The target is a RING-type domain-containing protein from Lentinula, possibly just one domain of it.

Target sequence: MLNISVVKVAGIEKQLAEALEELDAAKEKIGRYEAAVEEDLSCDVCTLPAWQPCILPCGHSMCADCLYEDARHRRLSGRAIYSMKCGYCRSRITRAPIVSFDWQRRVDAMALEKGIPIPKRNPFKWPPAGTPKNHRSRIV

Starting minibinder sequence: MPGTEILLILRRKYLSYFLIKEDGKYYLEKVFYENGKPKEIIREPRQSKYFVNFIIRKRKEAEQ

Folding the sequences together gives this model.
Amino acid sequence: MLNISVVKVAGIEKQLAEALEELDAAKEKIGRYEAAVEEDLSCDVCTLPAWQPCILPCGHSMCADCLYEDARHRRLSGRAIYSMKCGYCRSRITRAPIVSFDWQRRVDAMALEKGIPIPKRNPFKWPPAGTPKNHRSRIV
Amino acid sequence: MPGTEILLILRRKYLSYFLIKEDGKYYLEKVFYENGKPKEIIREPRQSKYFVNFIIRKRKEAEQ
């Protein structure tokens, strides 16, 4: 005679297997949502978190470090910086980009949740500081 | 595609980036995965060789 306890155990094991499958599916869905959030909060140029996200006059964005490096790589300073064009759409950058503090706050919240150290931030300045005002003319 | 050159690949579990050159034009492709399979591909243009090379440098620096 089949034991009722054996039948009950088989039923419980099936329910557990189904629950584990549902858990795995939920974990996959959460993982996709978290990756999408990380992508939205990252600098599109360097893929690092946008620790200091800058919005250009045209609406495109990059983190301050990438924006400064773009200007420095192009050797722009002074008035020449206002001839700089957005790398995405080539619109001129005719006004100081705006730091998005709401975006920055979301990046910080994500970093704290993930245990990523938040780096020290210098105030955003435009035109950027650190480009030599006097050329080092000793090199031709 | 025979005219497609892949300049940079960054792979993640749920999302990969492919920086490509096709027919003299540059694109960033974002590939979104579901259960390990590509589910959605978004192709965004990039306007110049200069900006593409800048992106490549910054992304390589970020991986180090």
């Amino acid at each position: 005679m089949l034991n009722i306890s054996v039948v009950k155990v088989a039923g419980i094991e099936k329910q557990l297997a189904e629950a584990l499958e549902e858990l795995d599916a939920a974990k996959e869905k959460i993982g996709r949502y978290e990756a999408a959030v990380e992508e939205d909060l990252s600098c599109d140029v360097c893929t690092l978190p946008a620790w200091q996200p800058c919005i250009l006059p045209c609406g495109h964005s990059m983190c301050a470090d990438c924006l400064y490096e773009d200007a420095r790589h192009r050797r722009l300073s002074g008035r020449a910086i206002y001839s700089m064009k957005c790398g995405y759409c080539r619109s001129r950058i005719t006004r100081a980009p705006i730091v998005s503090f709401d975006w920055q706050r979301r990046v910080d919240a994500m970093a704290l949740e993930k245990g990523i150290p938040i780096p020290k931030r210098n105030p955003f300045k435009w035109p950027p500081a650190g480009t030599p005002k006097n050329h080092r003319s000793r090199i031709v | 595609m025979p005219g497609t050159e892949i300049l940079l690949i960054l792979r993640r579990k749920y999302l990969s980036y492919f920086l490509i050159k096709e027919d003299g034009k540059y694109y960033l492709e974002k590939v979104f995965y579901e259960n390990g399979k590509p589910k959605e591909i978004i192709r965004e243009p990039r306007q110049s060789k200069y900006f593409v090379n800048f992106i490549i440098r910054k992304r390589k620096e970020a991986e180090q």

All structures and binding effects here are model predictions, not experimental findings.

## Variant 1: position 17

Compare the Tyr17 to Lys variant with the running best, the starting binder: which is predicted to bind more tightly?

Result: The starting binder. Tyr17, on its second strand, lies against target Glu39. Lysine keeps that contact and adds a salt bridge, so the contacts alone do not explain the loss.

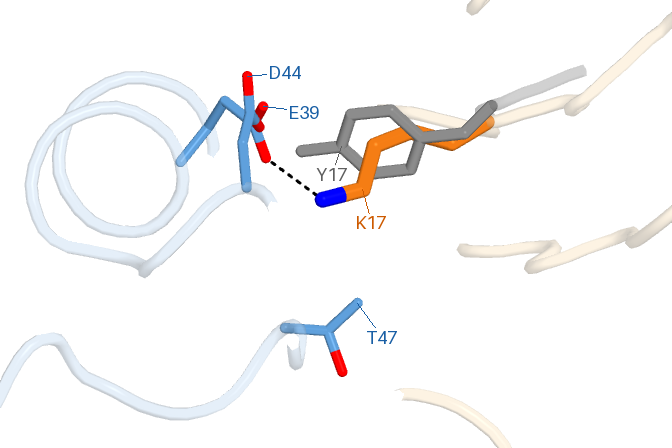
Tyr17 to Lys near target Glu39, Asp44 and Thr47, with the old side chain gray, the new one orange and target residues blue. Dashes in these pictures mark polar contacts in a single prediction; the description keeps to bonds found in a majority of the models.

## Variant 2: positions 33 and 35

What predicted consequence do Tyr33 to Asp and Asn35 to Lys have for binding?

Result: Modelled binding becomes much weaker. Strand position 33 only grazes target Arg32 with either residue. Loop residue Asn35 touches target Glu28 and shares a backbone hydrogen bond with it, whereas lysine finds no stable partner. That loss may matter, but neither edit is tested alone.

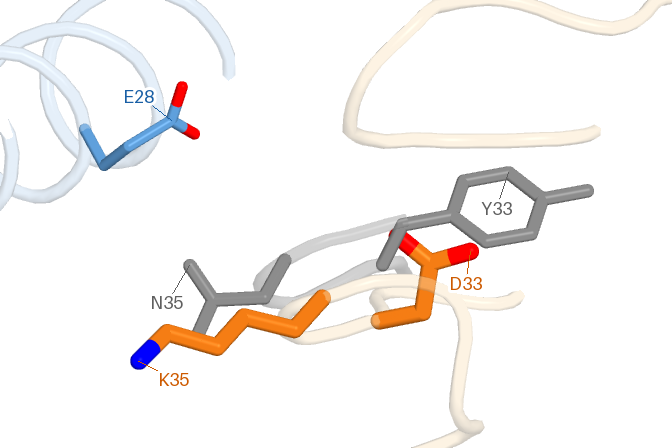
Asn35 to Lys and Tyr33 to Asp, with target Glu28.

## Variant 3: position 51

Suppose Phe51 to Tyr were present. Would this be a poorer binder in the model?

Result: Yes, predicted binding is poorer. Phe51, on the binder's helix, nestles among target Val45, Met62, Gly87 and Tyr88. Tyrosine keeps only Val45 and meets Asp70, while binder Arg46 loses its salt bridge to target Asp44. The added hydroxyl probably fits badly in this largely nonpolar site.

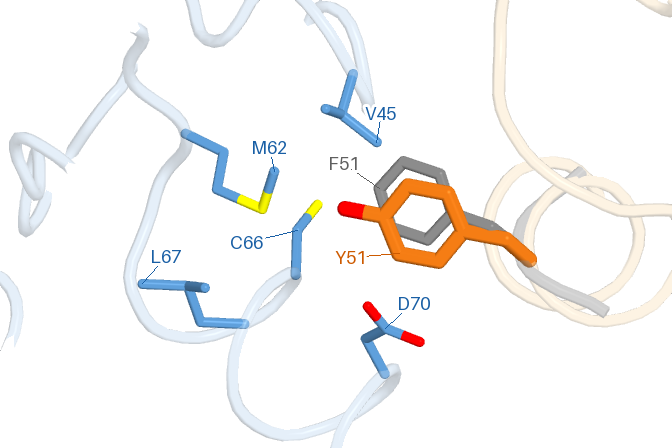
Phe51 to Tyr, the old binder overlaid on the new pose, with target Val45, Met62, Cys66, Leu67 and Asp70.

## Variant 4: positions 12, 14, 47 and 51

How do Arg12 to Tyr, Tyr14 to Phe, Gln47 to Tyr and Phe51 to Leu together affect predicted binding?

Result: The variant probably underperforms the running best. Position 12 loses a marginal contact, and Phe14 keeps tyrosine's partners while adding target Glu28. Loop position 47 retains target Tyr88 but loses Cys89 and Arg90, and Leu51 reaches only Gly87. The smaller leucine may underfill its site, though no edit is isolated.

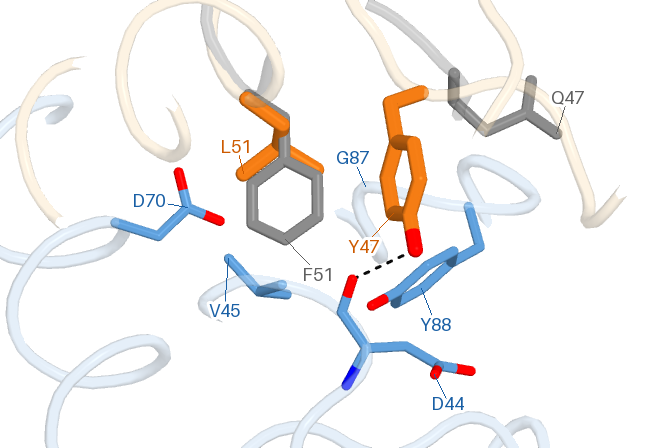
Gln47 to Tyr and Phe51 to Leu, the old binder overlaid on the new pose, with target Asp44, Val45, Asp70, Gly87 and Tyr88.

## Variant 5: position 58

If Lys58 to Leu were made, would predicted binding suffer?

Result: Yes, modelled binding suffers greatly. From the helix, Lys58 stretches across target Val45, Cys46 and Cys66. Leucine touches only Cys46, and binder Arg59 loses its hydrogen bonds to the backbone of target Asp44 and Val45. A short, branched side chain seems unable to span this surface.

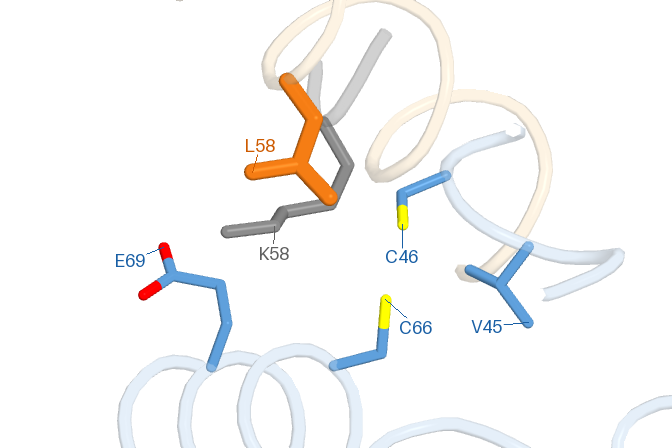
Lys58 to Leu, with target Val45, Cys46, Cys66 and Glu69.

## Variant 6: position 30

Compare the Lys30 to Glu variant with the running best: which is predicted to bind more tightly?

Result: The running best, by a wide margin. Lys30, on the third strand, forms salt bridges with target Glu39 and Asp44. Glutamate makes no lasting contact, presumably because the two acids repel it.

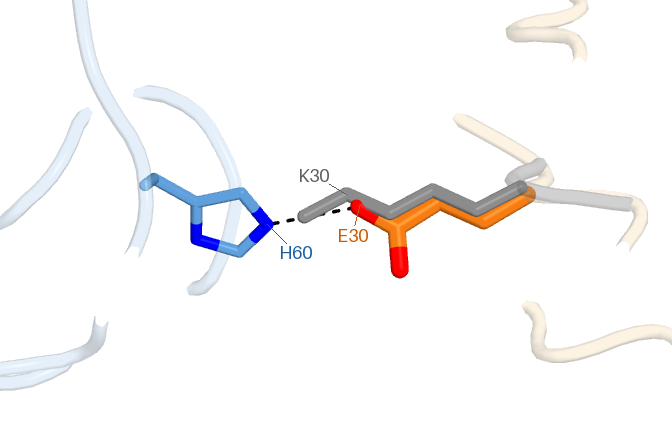
Lys30 to Glu, the old binder overlaid on the new pose, with target His60.

## Variant 7: position 14

What consequence does Tyr14 to Arg have for predicted binding?

Result: Modelled binding becomes weaker. Loop residue Tyr14 rests on Gly31, Arg32 and Ala35 of a target helix. Arginine gains a salt bridge to Glu28 but keeps only Gly31 of those three. A broad ring probably suits the shallow surface left by glycine and alanine better.

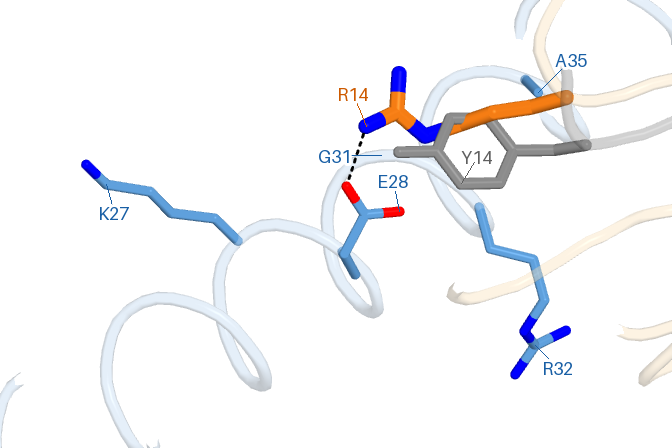
Tyr14 to Arg, with target Lys27, Glu28, Gly31, Arg32 and Ala35.

## Variant 8: positions 45 and 58

Suppose Pro45 to Glu and Lys58 to Arg were present. Would this be a poorer binder in the model?

Result: No, it is predicted to be better, and becomes the running best with both edits. Strand position 45 has no stable target contact either way. Arg58 keeps lysine's three partners and also reaches target Glu69. Its length and charge plausibly help, but the credit cannot be divided.

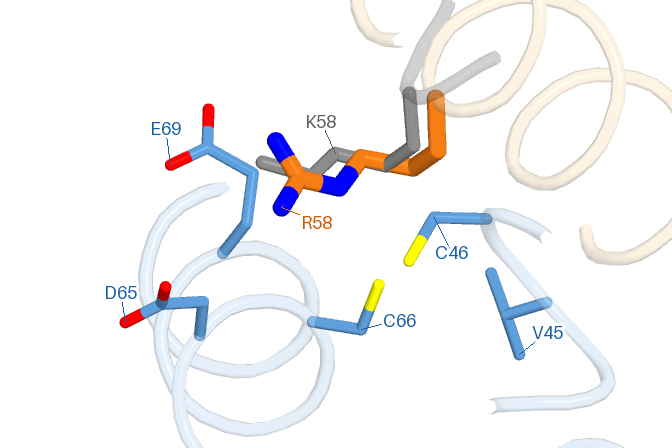
Lys58 to Arg, with target Val45, Cys46, Asp65, Cys66 and Glu69.

## Variant 9: position 14

How does Tyr14 to Leu affect predicted binding relative to the running best?

Result: The variant probably underperforms it by a long way. Leucine keeps target Arg32 and Ala35 but loses Gly31, and the salt bridge from binder Glu34 to target Arg32 disappears. Hydrophobicity alone seems no substitute for the ring's coverage.

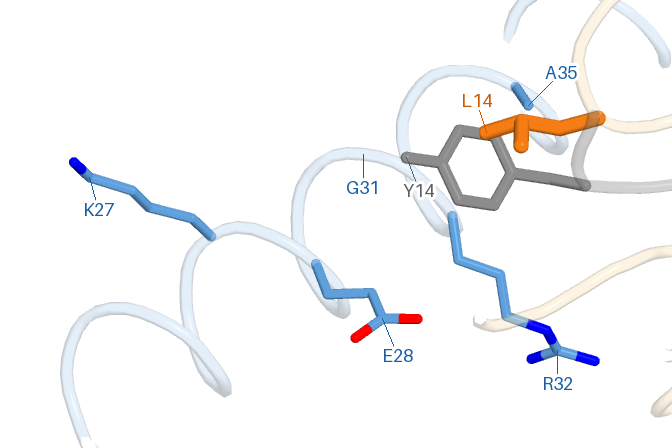
Tyr14 to Leu, with target Lys27, Glu28, Gly31, Arg32 and Ala35.

## Variant 10: positions 14, 30, 46 and 54

If Tyr14 to Trp, Lys30 to Ser, Arg46 to Tyr and Phe54 to Val were made, would predicted binding suffer?

Result: Yes, severely, and the model cannot place the binder reliably, so new contacts are unknown. Serine removes the charge that paired with target Glu39 and Asp44. Valine shrinks a helix residue that covered target Val45, Cys66, Glu69, Asp70 and His73. Either could contribute, as could the other edits.

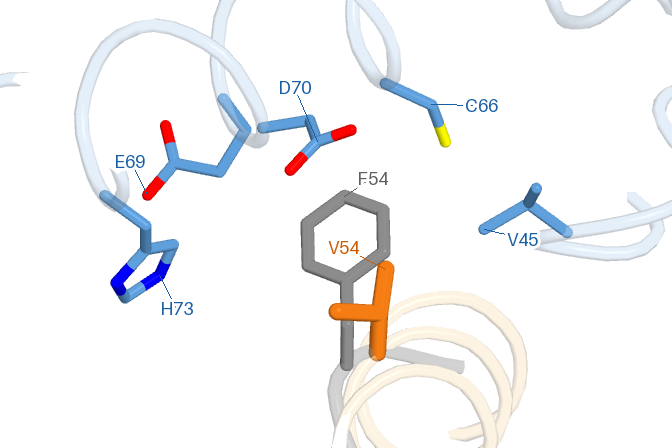
Phe54 to Val, the variant overlaid on the earlier pose, with target Val45, Cys66, Glu69, Asp70 and His73.

## Variant 11: position 19

Compare the Leu19 to Ile variant with the running best: which is predicted to bind more tightly?

Result: The variant, which becomes the running best. Neither residue at this second-strand position keeps in touch with the target, so contacts do not explain the gain. Isoleucine's preference for strands might steady the fold.

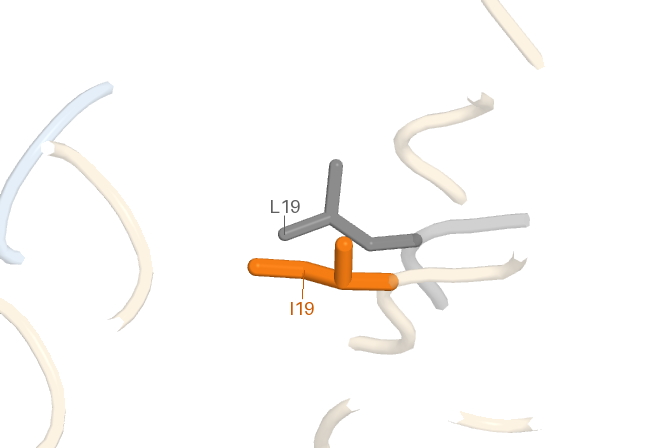
Leu19 to Ile, with no target residue close enough to be drawn.

## Variant 12: position 54

What consequence does Phe54 to Leu have for predicted binding?

Result: Modelled binding becomes much weaker. Leucine keeps target Glu69 and Asp70 but gives up Val45, Cys66 and His73. In this version of the binder, little seems to make up for the ring's lost surface.

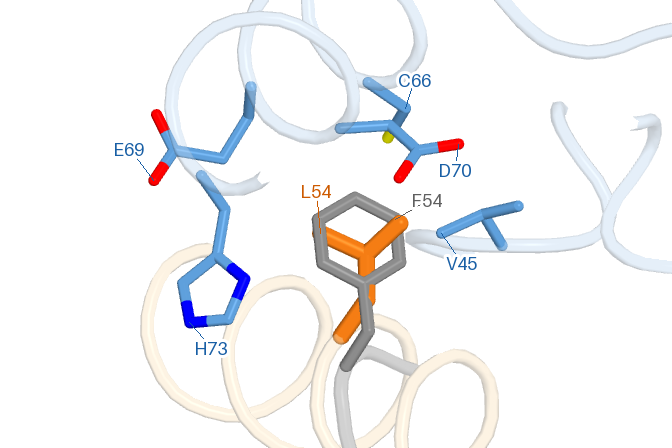
Phe54 to Leu, with target Val45, Cys66, Glu69, Asp70 and His73.

## Variant 13: positions 13, 46, 47 and 54

Suppose Lys13 to Glu, Arg46 to Val, Gln47 to Lys and Phe54 to Leu were present. Would this be a poorer binder in the model?

Result: No, it is predicted to be better, and all four edits enter the running best. Position 13 stays off the target, Val46 touches target Tyr88 as arginine did, and Leu54 sheds the same contacts as before. Gln47 had by now no stable partner, but Lys47 lies along target Tyr88, Cys89 and Arg90, with backbone hydrogen bonds to Tyr88 and Arg90. Since Leu54 alone did harm, the other edits apparently compensate, perhaps through this loop.

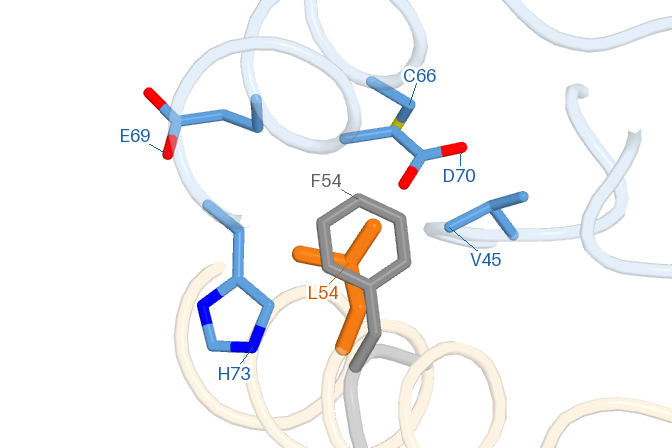
Phe54 to Leu in the combined variant, with target Val45, Cys66, Glu69, Asp70 and His73.

## Variant 14: position 44

How does Glu44 to Pro affect predicted binding?

Result: The variant probably matches the running best, which is retained. Glu44, on the fourth strand, hydrogen-bonds to target His60 and touches Tyr88, but sits near the like charge of Asp44. Proline loses all of these, so lost attraction and relieved repulsion may cancel.

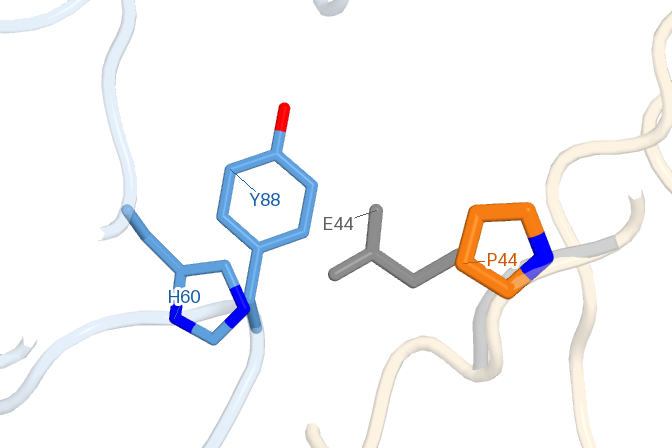
Glu44 to Pro, with target His60 and Tyr88.

## Variant 15: position 48

If Ser48 to Pro were made, would predicted binding suffer?

Result: Yes, greatly, and no dependable pose emerges. Loop residue Ser48 hydrogen-bonds to the backbone of target Gly87 and to Arg90. Proline has neither a backbone NH nor a hydroxyl and stiffens the chain, which probably disrupts this pairing.

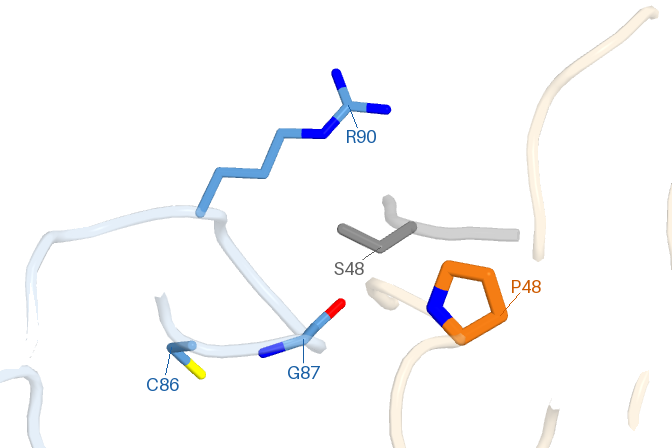
Ser48 to Pro, the variant overlaid on the earlier pose, with target Cys86, Gly87 and Arg90.

## Variant 16: positions 54 and 55

Compare the variant carrying Leu54 to Asn and Ile55 to Phe with the running best: which is predicted to bind more tightly?

Result: The running best, by far, and the variant's placement is uncertain. On the helix, Leu54 met target Glu69 and Asp70, and Ile55 met Val45. Asparagine offers less nonpolar surface and phenylalanine may crowd Val45, but their effects cannot be separated.

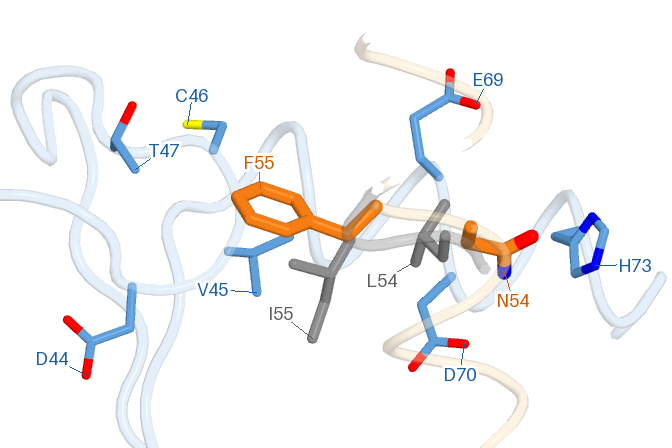
Leu54 to Asn and Ile55 to Phe, the variant overlaid on the earlier pose, with target Asp44, Val45, Cys46, Thr47, Glu69, Asp70 and His73.

## Variant 17: positions 14 and 58

What consequence do Tyr14 to Pro and Arg58 to Lys have for predicted binding?

Result: Modelled binding becomes weaker. Lys58 keeps all of arginine's partners. Pro14 retains only target Ala35, and binder Asn35 loses its hold on target Glu28. This points toward the proline without isolating it.

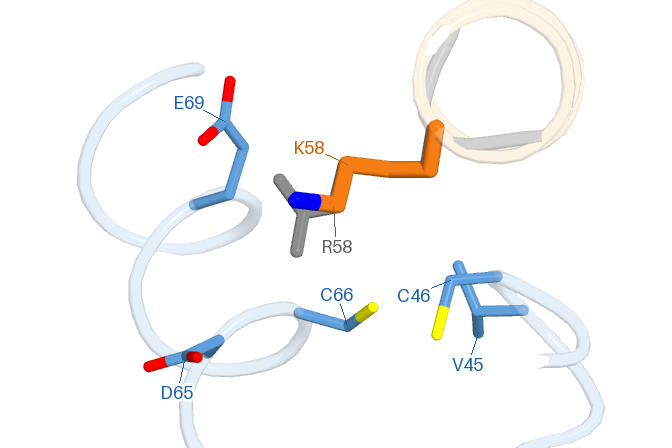
Arg58 to Lys, with target Val45, Cys46, Asp65, Cys66 and Glu69.

## What the predictions favor

The best design overall is variant 13, carrying Lys13 to Glu, Leu19 to Ile, Pro45 to Glu, Arg46 to Val, Gln47 to Lys, Phe54 to Leu and Lys58 to Arg. It is predicted to bind far better than the start, with a confidently modelled interface.

Final sequence: MPGTEILLILRREYLSYFIIKEDGKYYLEKVFYENGKPKEIIREEVKSKYFVNLIIRRRKEAEQ

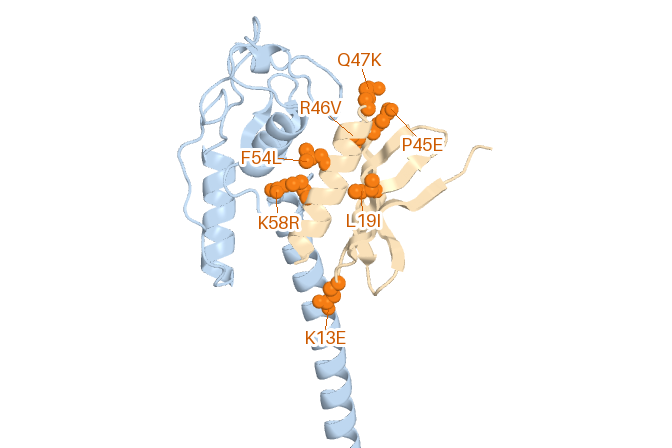
The final complex, target pale blue and binder pale orange, with side chains that differ from the start as orange spheres.

Along the target's helix, the predictions favor tyrosine at binder positions 14 and 17, and a positive charge at 30 between target Glu39 and Asp44. Against target Gly87 to Arg90, they favor a loop that can make backbone hydrogen bonds, as Lys47 and Ser48 do. Around target Val45, they favor phenylalanine at binder position 51 and a long, basic side chain at 58, beside Arg59 and its bonds to the target backbone. Position 54 appears to want a sizeable nonpolar residue, with leucine succeeding only alongside other edits.

The predictions argue against an acid at 30, proline at 48, a hydroxyl on the ring at 51, leucine at 58, and giving up the ring at 14 or 17, even for a new salt bridge.